Client: The target is a glucuronosyltransferase from Pseudomonadota, and the binder is a 63-residue minibinder.

Target sequence: MDHPVEPAGHRQGSEILRERPVILLTVGTQLPFDRLVDIVDRVAPDTGEEVFGQIGKSTLSPRNFTFQENLPPRDFESKITSARVLVSHAGIGSILTARKYNKPIILFPRLAAHNEHRNDHQLATCAQLKTQAGIYVATDEGELRALLMDKGLVSGSEDPDAAVKRRQLTDAIGAFIGGGA

Starting binder: DEDEEFEITEEALEEEVEEFVEDLIDQYAKRKGVKFNPKSIPKSFFDEVKKYYKELWKALINR

A model of the two together, with the target as the first chain:
């Protein structure tokens, strides 16, 4: 563990504002994604930028960037607000988050051939979204490196209709858990 | 209502919805400090969420 990270909640005040990541990595909470974590760990020194990773159930301990398994939502919001670019698996949650915060996102799809998912549906997600403003796709280390080095990535904004639909979805989930309004 | 060559199969959509819902519920439960077993989510809730998810997906792919 070369990069231990204290609980972000205790540093969320003044210290987090000073430690703003330029590149934010997230891999979702349900499945490991060691291949992506490993690639980002190798690329991070070459970017000349700070990297922070929310690595979920991933089993690698990166050496070249600060990471946590999970961030509380307020801490994640602080990180993404300051980020230049989001790097993530091709999950809809990451895409919606990038849209909400007007950040460019680099999608790196999970592959069945690597036992990262039961099927290749994230490839289909990438194919349908790669023409959208602010959505970029990398399928190997070379492509990911090239995109991370590109300081001119543009963002896409969340369409108002999509924002309404997202709020409806999150409200329904909150009501189910009993969290209400 | 699909008319493009870049299609997500219904099976893939259902897996994505399941992962998305479980992830959000887990995060929400941790924020509230409550215990919640994501595997106990009823099918009727997933069916309702899938409808919202499909509408959101349509909005995302329209330019």
């Amino acid at each position: 563990m070369d990069h231990p990270v204290e609980p972000a909640g205790h540093r969320q005040g003044s210290e987090i504002l000073r430690e703003r990541p330029v590149i934010l990595l997230t891999v979702g909470t349900q499945l490991p994604f060691d291949r992506l974590v490993d690639i980002v760990d190798r690329v991070a020194p070459d970017t000349g930028e700070e990297v922070f990773g929310q690595i979920g159930k991933s089993t690698l301990s990166p050496r070249n960037f600060t990471f946590q398994e999970n961030l509380p939502p307020r801490d994640f919001e602080s990180k993404i607000t300051s980020a230049r670019v989001l790097v993530s698996h091709a999950g809809i949650g990451s895409i919606l988050t990038a849209r909400k915060y007007n950040k460019p996102i680099i999608l790196f799809p999970r592959l069945a051939a690597h036992n990262e998912h039961r099927n290749d549906h994230q490839l289909a997600t990438c194919a349908q979204l790669k023409t959208q403003a602010g959505i970029y796709v990398a399928t190997d280390e070379g492509e990911l490196r090239a995109l991370l080095m590109d300081k001119g990535l543009v963002s896409g904004s969340e369409d108002p209709d999509a924002a309404v639909k997202r709020r409806q979805l999150t409200d329904a989930i909150g009501a189910f858990i009993g969290g209400g309004a | 209502d699909e008319d493009e060559e870049f299609e997500i199969t219904e099976e893939a959509l259902e897996e994505e919805v399941e992962e998305f819902v479980e992830d959000l519920i887990d995060q929400y439960a941790k924020r509230k400090g409550v215990k919640f077993n994501p595997k106990s989510i009823p099918k009727s809730f997933f069916d309702e969420v899938k409808k919202y998810y499909k509408e959101l997906w349509k909005a995302l792919i329209n330019r």

Where does the binder sit?

Consultant: Its two helices cover a mostly helical site, with hydrophobic patches around target I92 and L96 and from L169 to I177, bordered by polar residues. All the structures and binding outcomes here are computed predictions, not laboratory measurements.

Client: What does F45L do in the binder's second helix?

Consultant: It ranks higher than the start and becomes the best design so far. The phenylalanine lies against target A172, I173 and F176, while leucine keeps only I173. The binder shifts, bringing its Y28 against target T170 and I173 and its I8 against target T125, though other contacts lapse. The smaller side chain may let the helices settle more favorably.

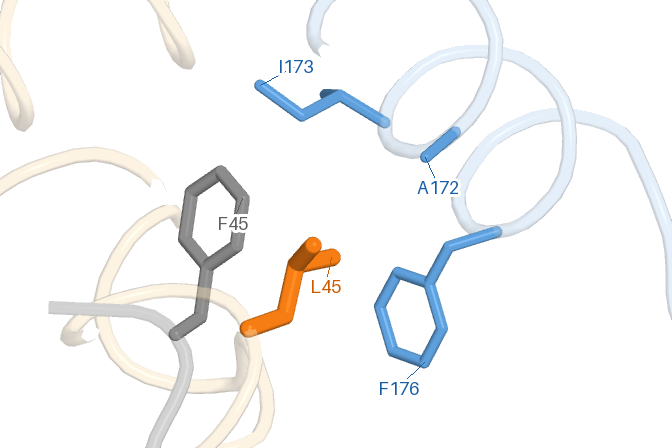
F45L with the old binder laid onto the new pose, showing the old side chain in gray, the new in orange, and target A172, I173 and F176 in blue. These views use one predicted model apiece and draw its polar contacts as dashes; the description keeps to bonds found in a majority of the models.

Client: And Q27V, in the first helix?

Consultant: Predicted binding is about the same, so the edit is left out. Both side chains rest against target P73, a contact that apparently needs no amide.

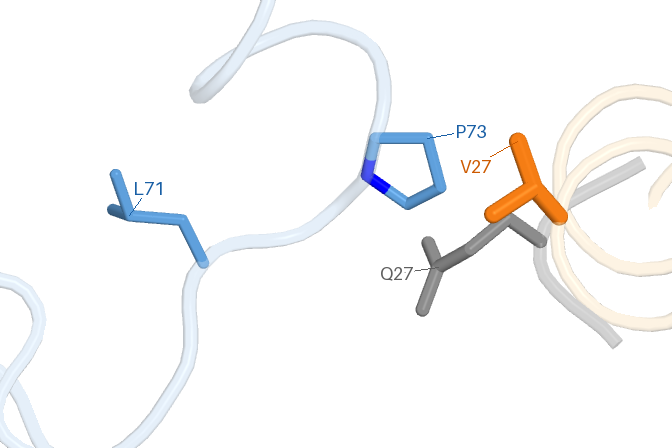
Q27V beside target L71 and P73.

Client: How about L60V, late in the second helix?

Consultant: It ranks level with the best design so far and is not kept. Leucine nestles against target L129, whereas the shorter valine only grazes that area. A new hydrogen bond from binder Y52 to target R166 may offset the looser fit.

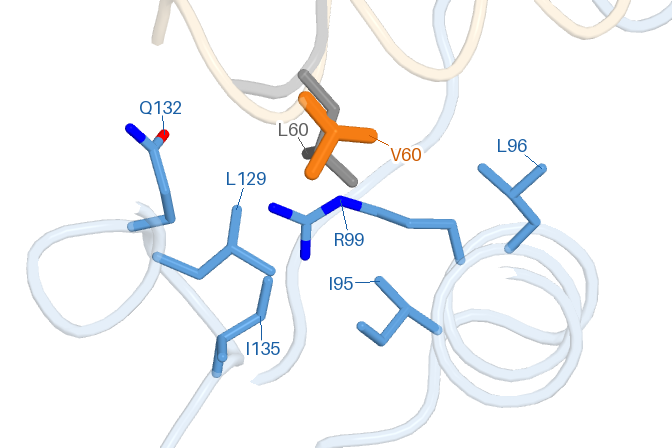
L60V among target I95, L96, R99, L129, Q132 and I135.

Client: What happens with Y52I in the same helix?

Consultant: This candidate ranks lower. Isoleucine still meets target K165 and L169, but cannot make tyrosine's hydrogen bond to the backbone of target A162. The pose also moves, suggesting that the hydroxyl helps hold this helix in place.

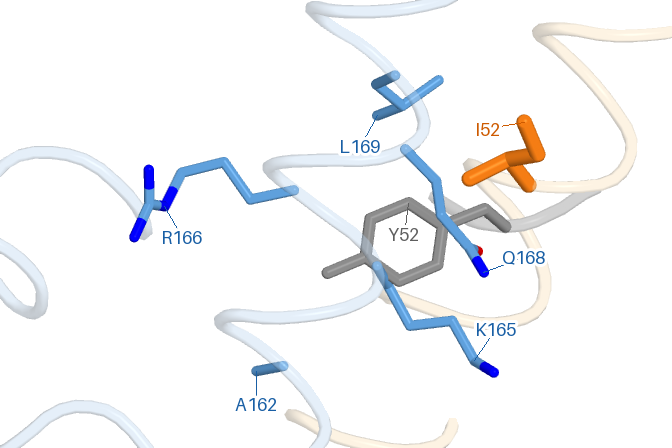
Y52I near target A162, K165, Q168 and L169.

Client: What about E15V+R31A, both in the first helix?

Consultant: The ranking hardly moves, and neither edit stays. Binder E15 loses its salt bridge to target R118, and binder position 31 loses its bridge to target E77 while still touching P73. These charge pairs seem to add little, as is common where water competes for them.

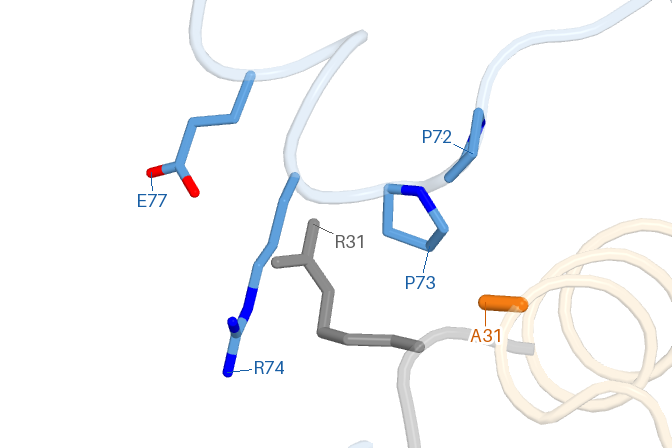
R31A beside target P73, R74 and E77.

Client: And V34Y+Y52W?

Consultant: Predicted binding is weaker. In the binder's connecting loop, either residue at 34 contacts target I177. Tryptophan at 52 stays against target K165 and L169 but, like isoleucine, loses the bond to the A162 backbone. That fits a role for tyrosine's hydroxyl, although neither edit can be blamed alone.

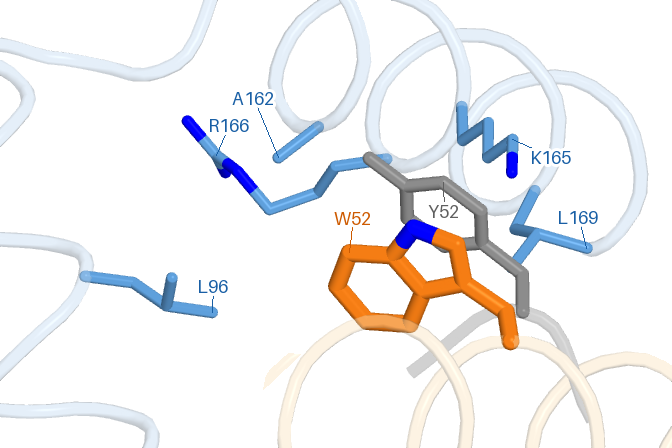
Y52W near target A162, K165, R166 and L169.

Client: How does I25T fare in the first helix?

Consultant: It ranks below the best design so far. Isoleucine leans on target I173; threonine meets I177 instead, and the shifted binder loses contact between its F20 and target I92 and G93. A smaller, polar side chain probably suits this hydrophobic patch poorly.

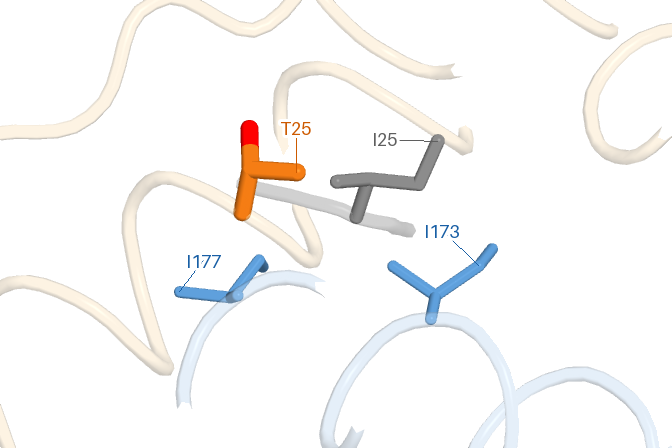
I25T with target I173 and I177.

Client: What does E16Q do, earlier in that helix?

Consultant: It leaves predicted binding essentially unchanged and is not adopted. Glutamine preserves glutamate's hydrogen bond to the backbone of target I92, so the charge appears dispensable.

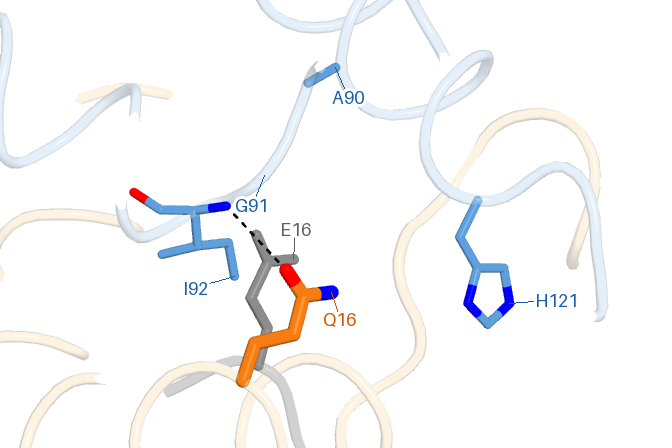
E16Q near target G91, I92 and H121.

Client: And E15R next door?

Consultant: The candidate ranks about the same, so glutamate stays. A salt bridge with target R118 gives way to neighboring positive charges. Flexible, solvated side chains may blunt the expected repulsion.

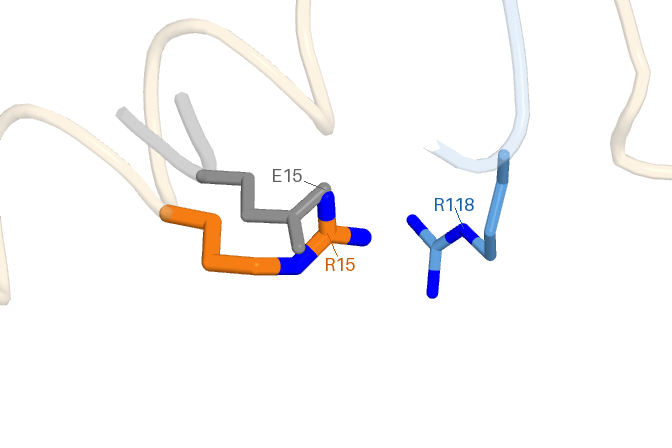
E15R beside target R118.

Client: What about D23E, in the first helix?

Consultant: Predicted binding is stronger, and D23E joins F45L in the best design so far. Aspartate only skims target loop residues T29 and Q30, and the longer glutamate just brushes T29. The contacts do not explain the gain.

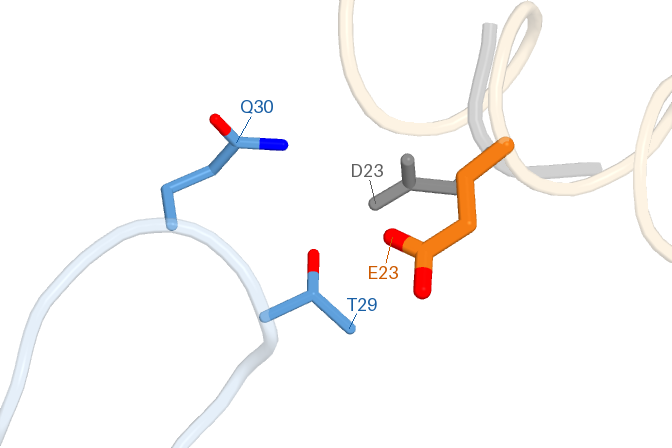
D23E near target T29 and Q30.

Client: How does F36L do in the connecting loop?

Consultant: It ranks lower. Phenylalanine spans target F176 and I177, but leucine reaches only I177. The broad ring is probably useful for covering its aromatic neighbor on the target.

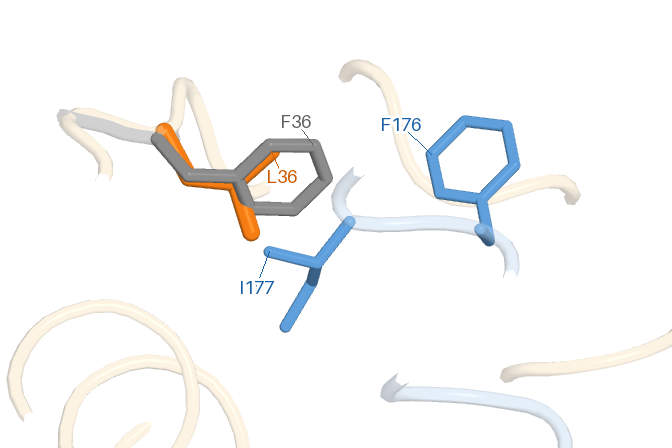
F36L with target F176 and I177.

Client: What happens with E15S?

Consultant: There is no real change in rank, and it is set aside. Serine gives up the salt bridge to target R118 and finds no lasting partner. Together with the valine and arginine candidates, this suggests a tolerant position.

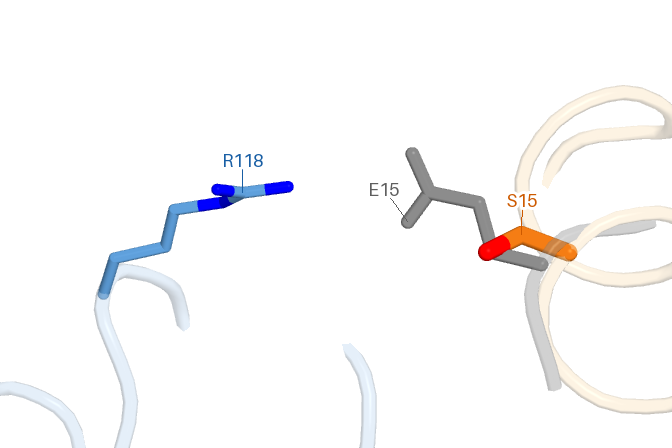
E15S beside target R118.

Client: And E22Q, also in the first helix?

Consultant: Predicted binding holds steady, and the edit is not kept. Neither side chain consistently reaches the target, so removing the charge presumably matters little.

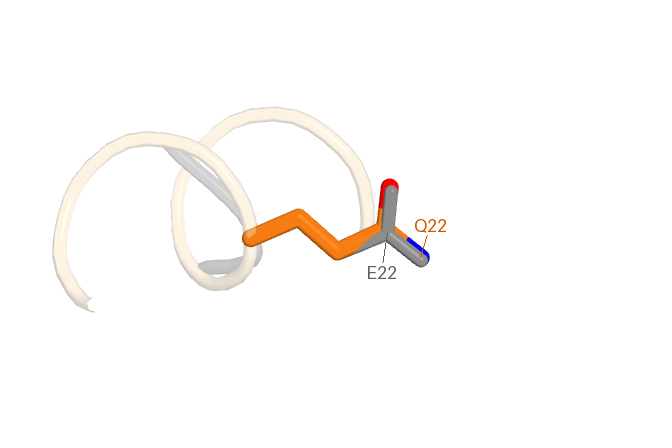
E22Q, with no target residue near enough to draw.

Client: What does Q27V+I61T give?

Consultant: This pair ranks far lower. At the end of the second helix, binder I61 sits against target Q128 and L129, which threonine scarcely reaches. Binder V27 has no stable contact, the pose shifts, and binder R31 loses its salt bridge to target E77. Since Q27V alone is neutral in an earlier design, lost hydrophobic contact at 61 is the likelier cause, but a joint effect remains possible.

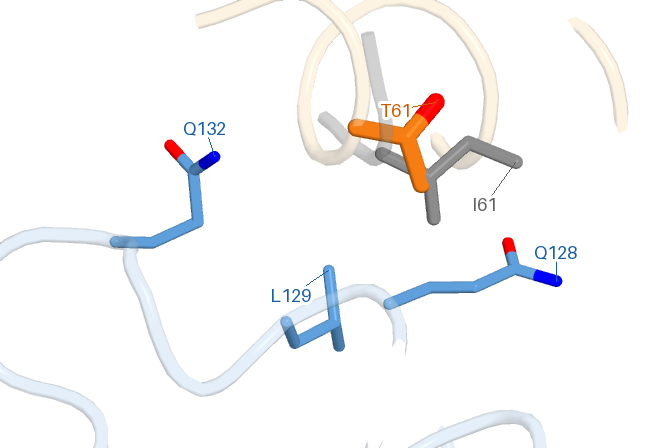
I61T near target Q128, L129 and Q132.

Client: How about Y28Q+R63Q?

Consultant: It ranks higher, and both edits enter the best design so far. In the first helix, Q28 retains tyrosine's contact with target T170 and I173 and adds hydrogen bonds to the backbone of T170 and G174. At the binder's tail, Q63 loses arginine's salt bridge to target D159 and the backbone hydrogen bond to target Q132. An amide pairing with exposed backbone is a plausible benefit, but the edits' contributions cannot be separated.

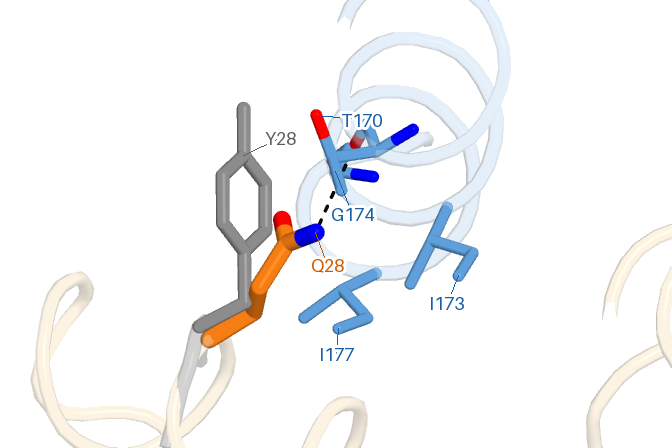
Y28Q with target T170, I173, G174 and I177.

Client: What does Y53M do in the second helix?

Consultant: Predicted binding weakens. Tyrosine presses against target L96, while methionine makes only glancing contact, and binder Q28 loses its bond to target T170. A rigid ring may fill this space better than a flexible chain.

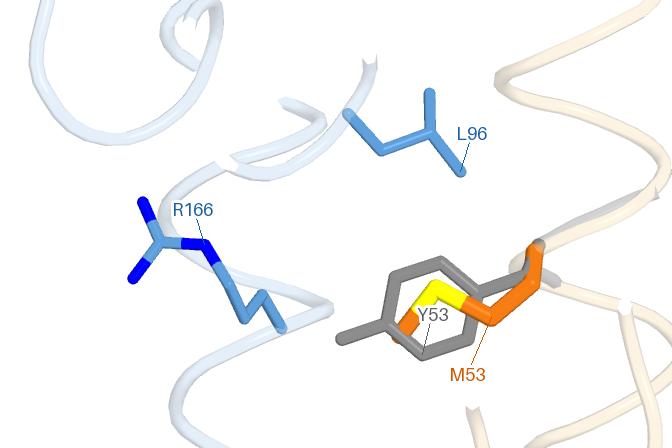
Y53M near target L96 and R166.

Client: And F20Y, in the first helix?

Consultant: It ranks about even, so phenylalanine remains. Either ring lies over target G93 and L96, and the added hydroxyl finds no evident partner.

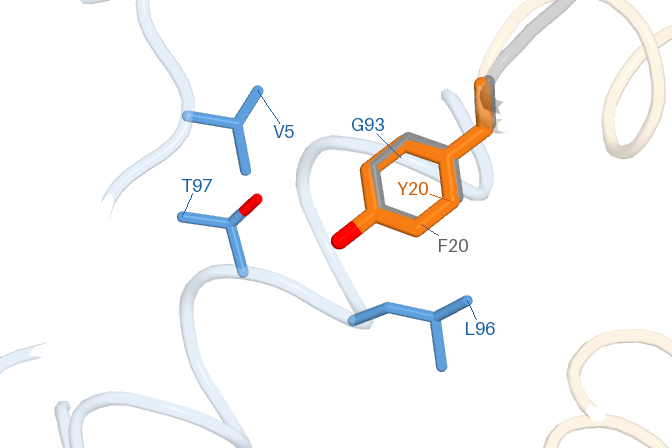
F20Y beside target G93, L96 and T97.

Client: What about E7G, in the binder's opening loop?

Consultant: This candidate ranks higher and is carried forward. Both residues make only faint contact with target A124 and Q128. Far away, binder K32 gains a hydrogen bond to the backbone of target G174. Glycine may let the loop relax, but the local contacts offer no explanation.

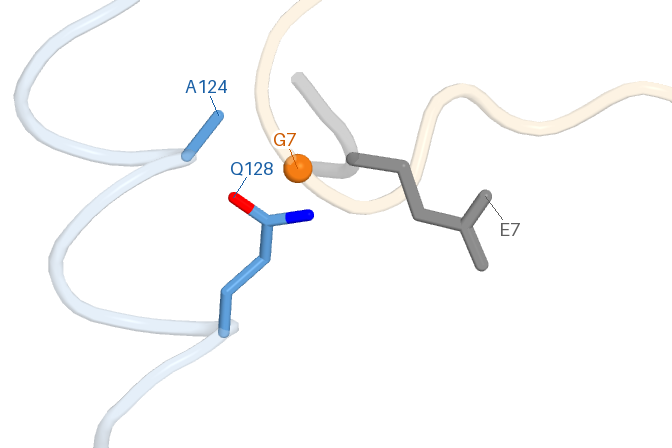
E7G near target A124 and Q128.

Client: Which design is best overall?

Consultant: The one carrying E7G+D23E+Y28Q+F45L+R63Q. It ranks far higher than the start, and its interface is predicted with confidence.

Final binder: DEDEEFGITEEALEEEVEEFVEELIDQQAKRKGVKFNPKSIPKSLFDEVKKYYKELWKALINQ

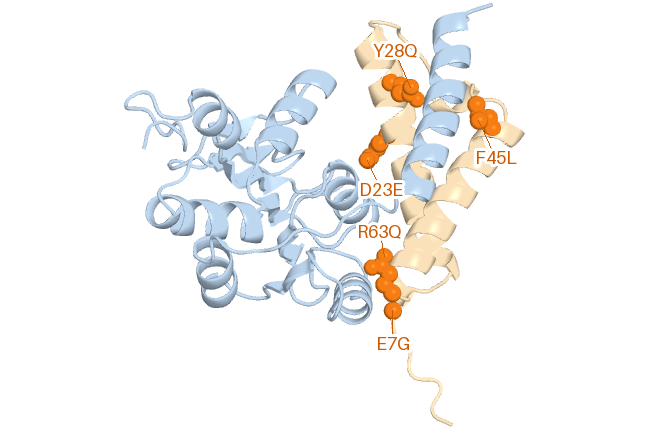
The final complex, with the target in pale blue, the binder in pale orange and side chains that differ from the start as orange spheres.

Client: So what does this target want from a binder?

Consultant: The predictions favor hydrophobic cover on both patches. Binder I25, F36 and L45 serve the patch around target I173, F176 and I177, with a ring preferred at 36 and leucine over phenylalanine at 45. Around target I92, L96 and L129, the binder uses aromatic F20 and W57, although no edit probes W57. Tyrosine is favored at binder 53, and probably isoleucine at 61.

They also appear to favor side chains that hydrogen-bond to the target's backbone: binder Y52 to A162, Q28 to T170, and glutamate or glutamine at 16 to I92. Binder E23 and G7 are preferred for unclear reasons, while positions 15 and 22 tolerate changes in charge. The predictions argue against threonine at 25 and probably 61, trading the rings at 36 or 53 for aliphatic chains, and giving up the tyrosine at 52.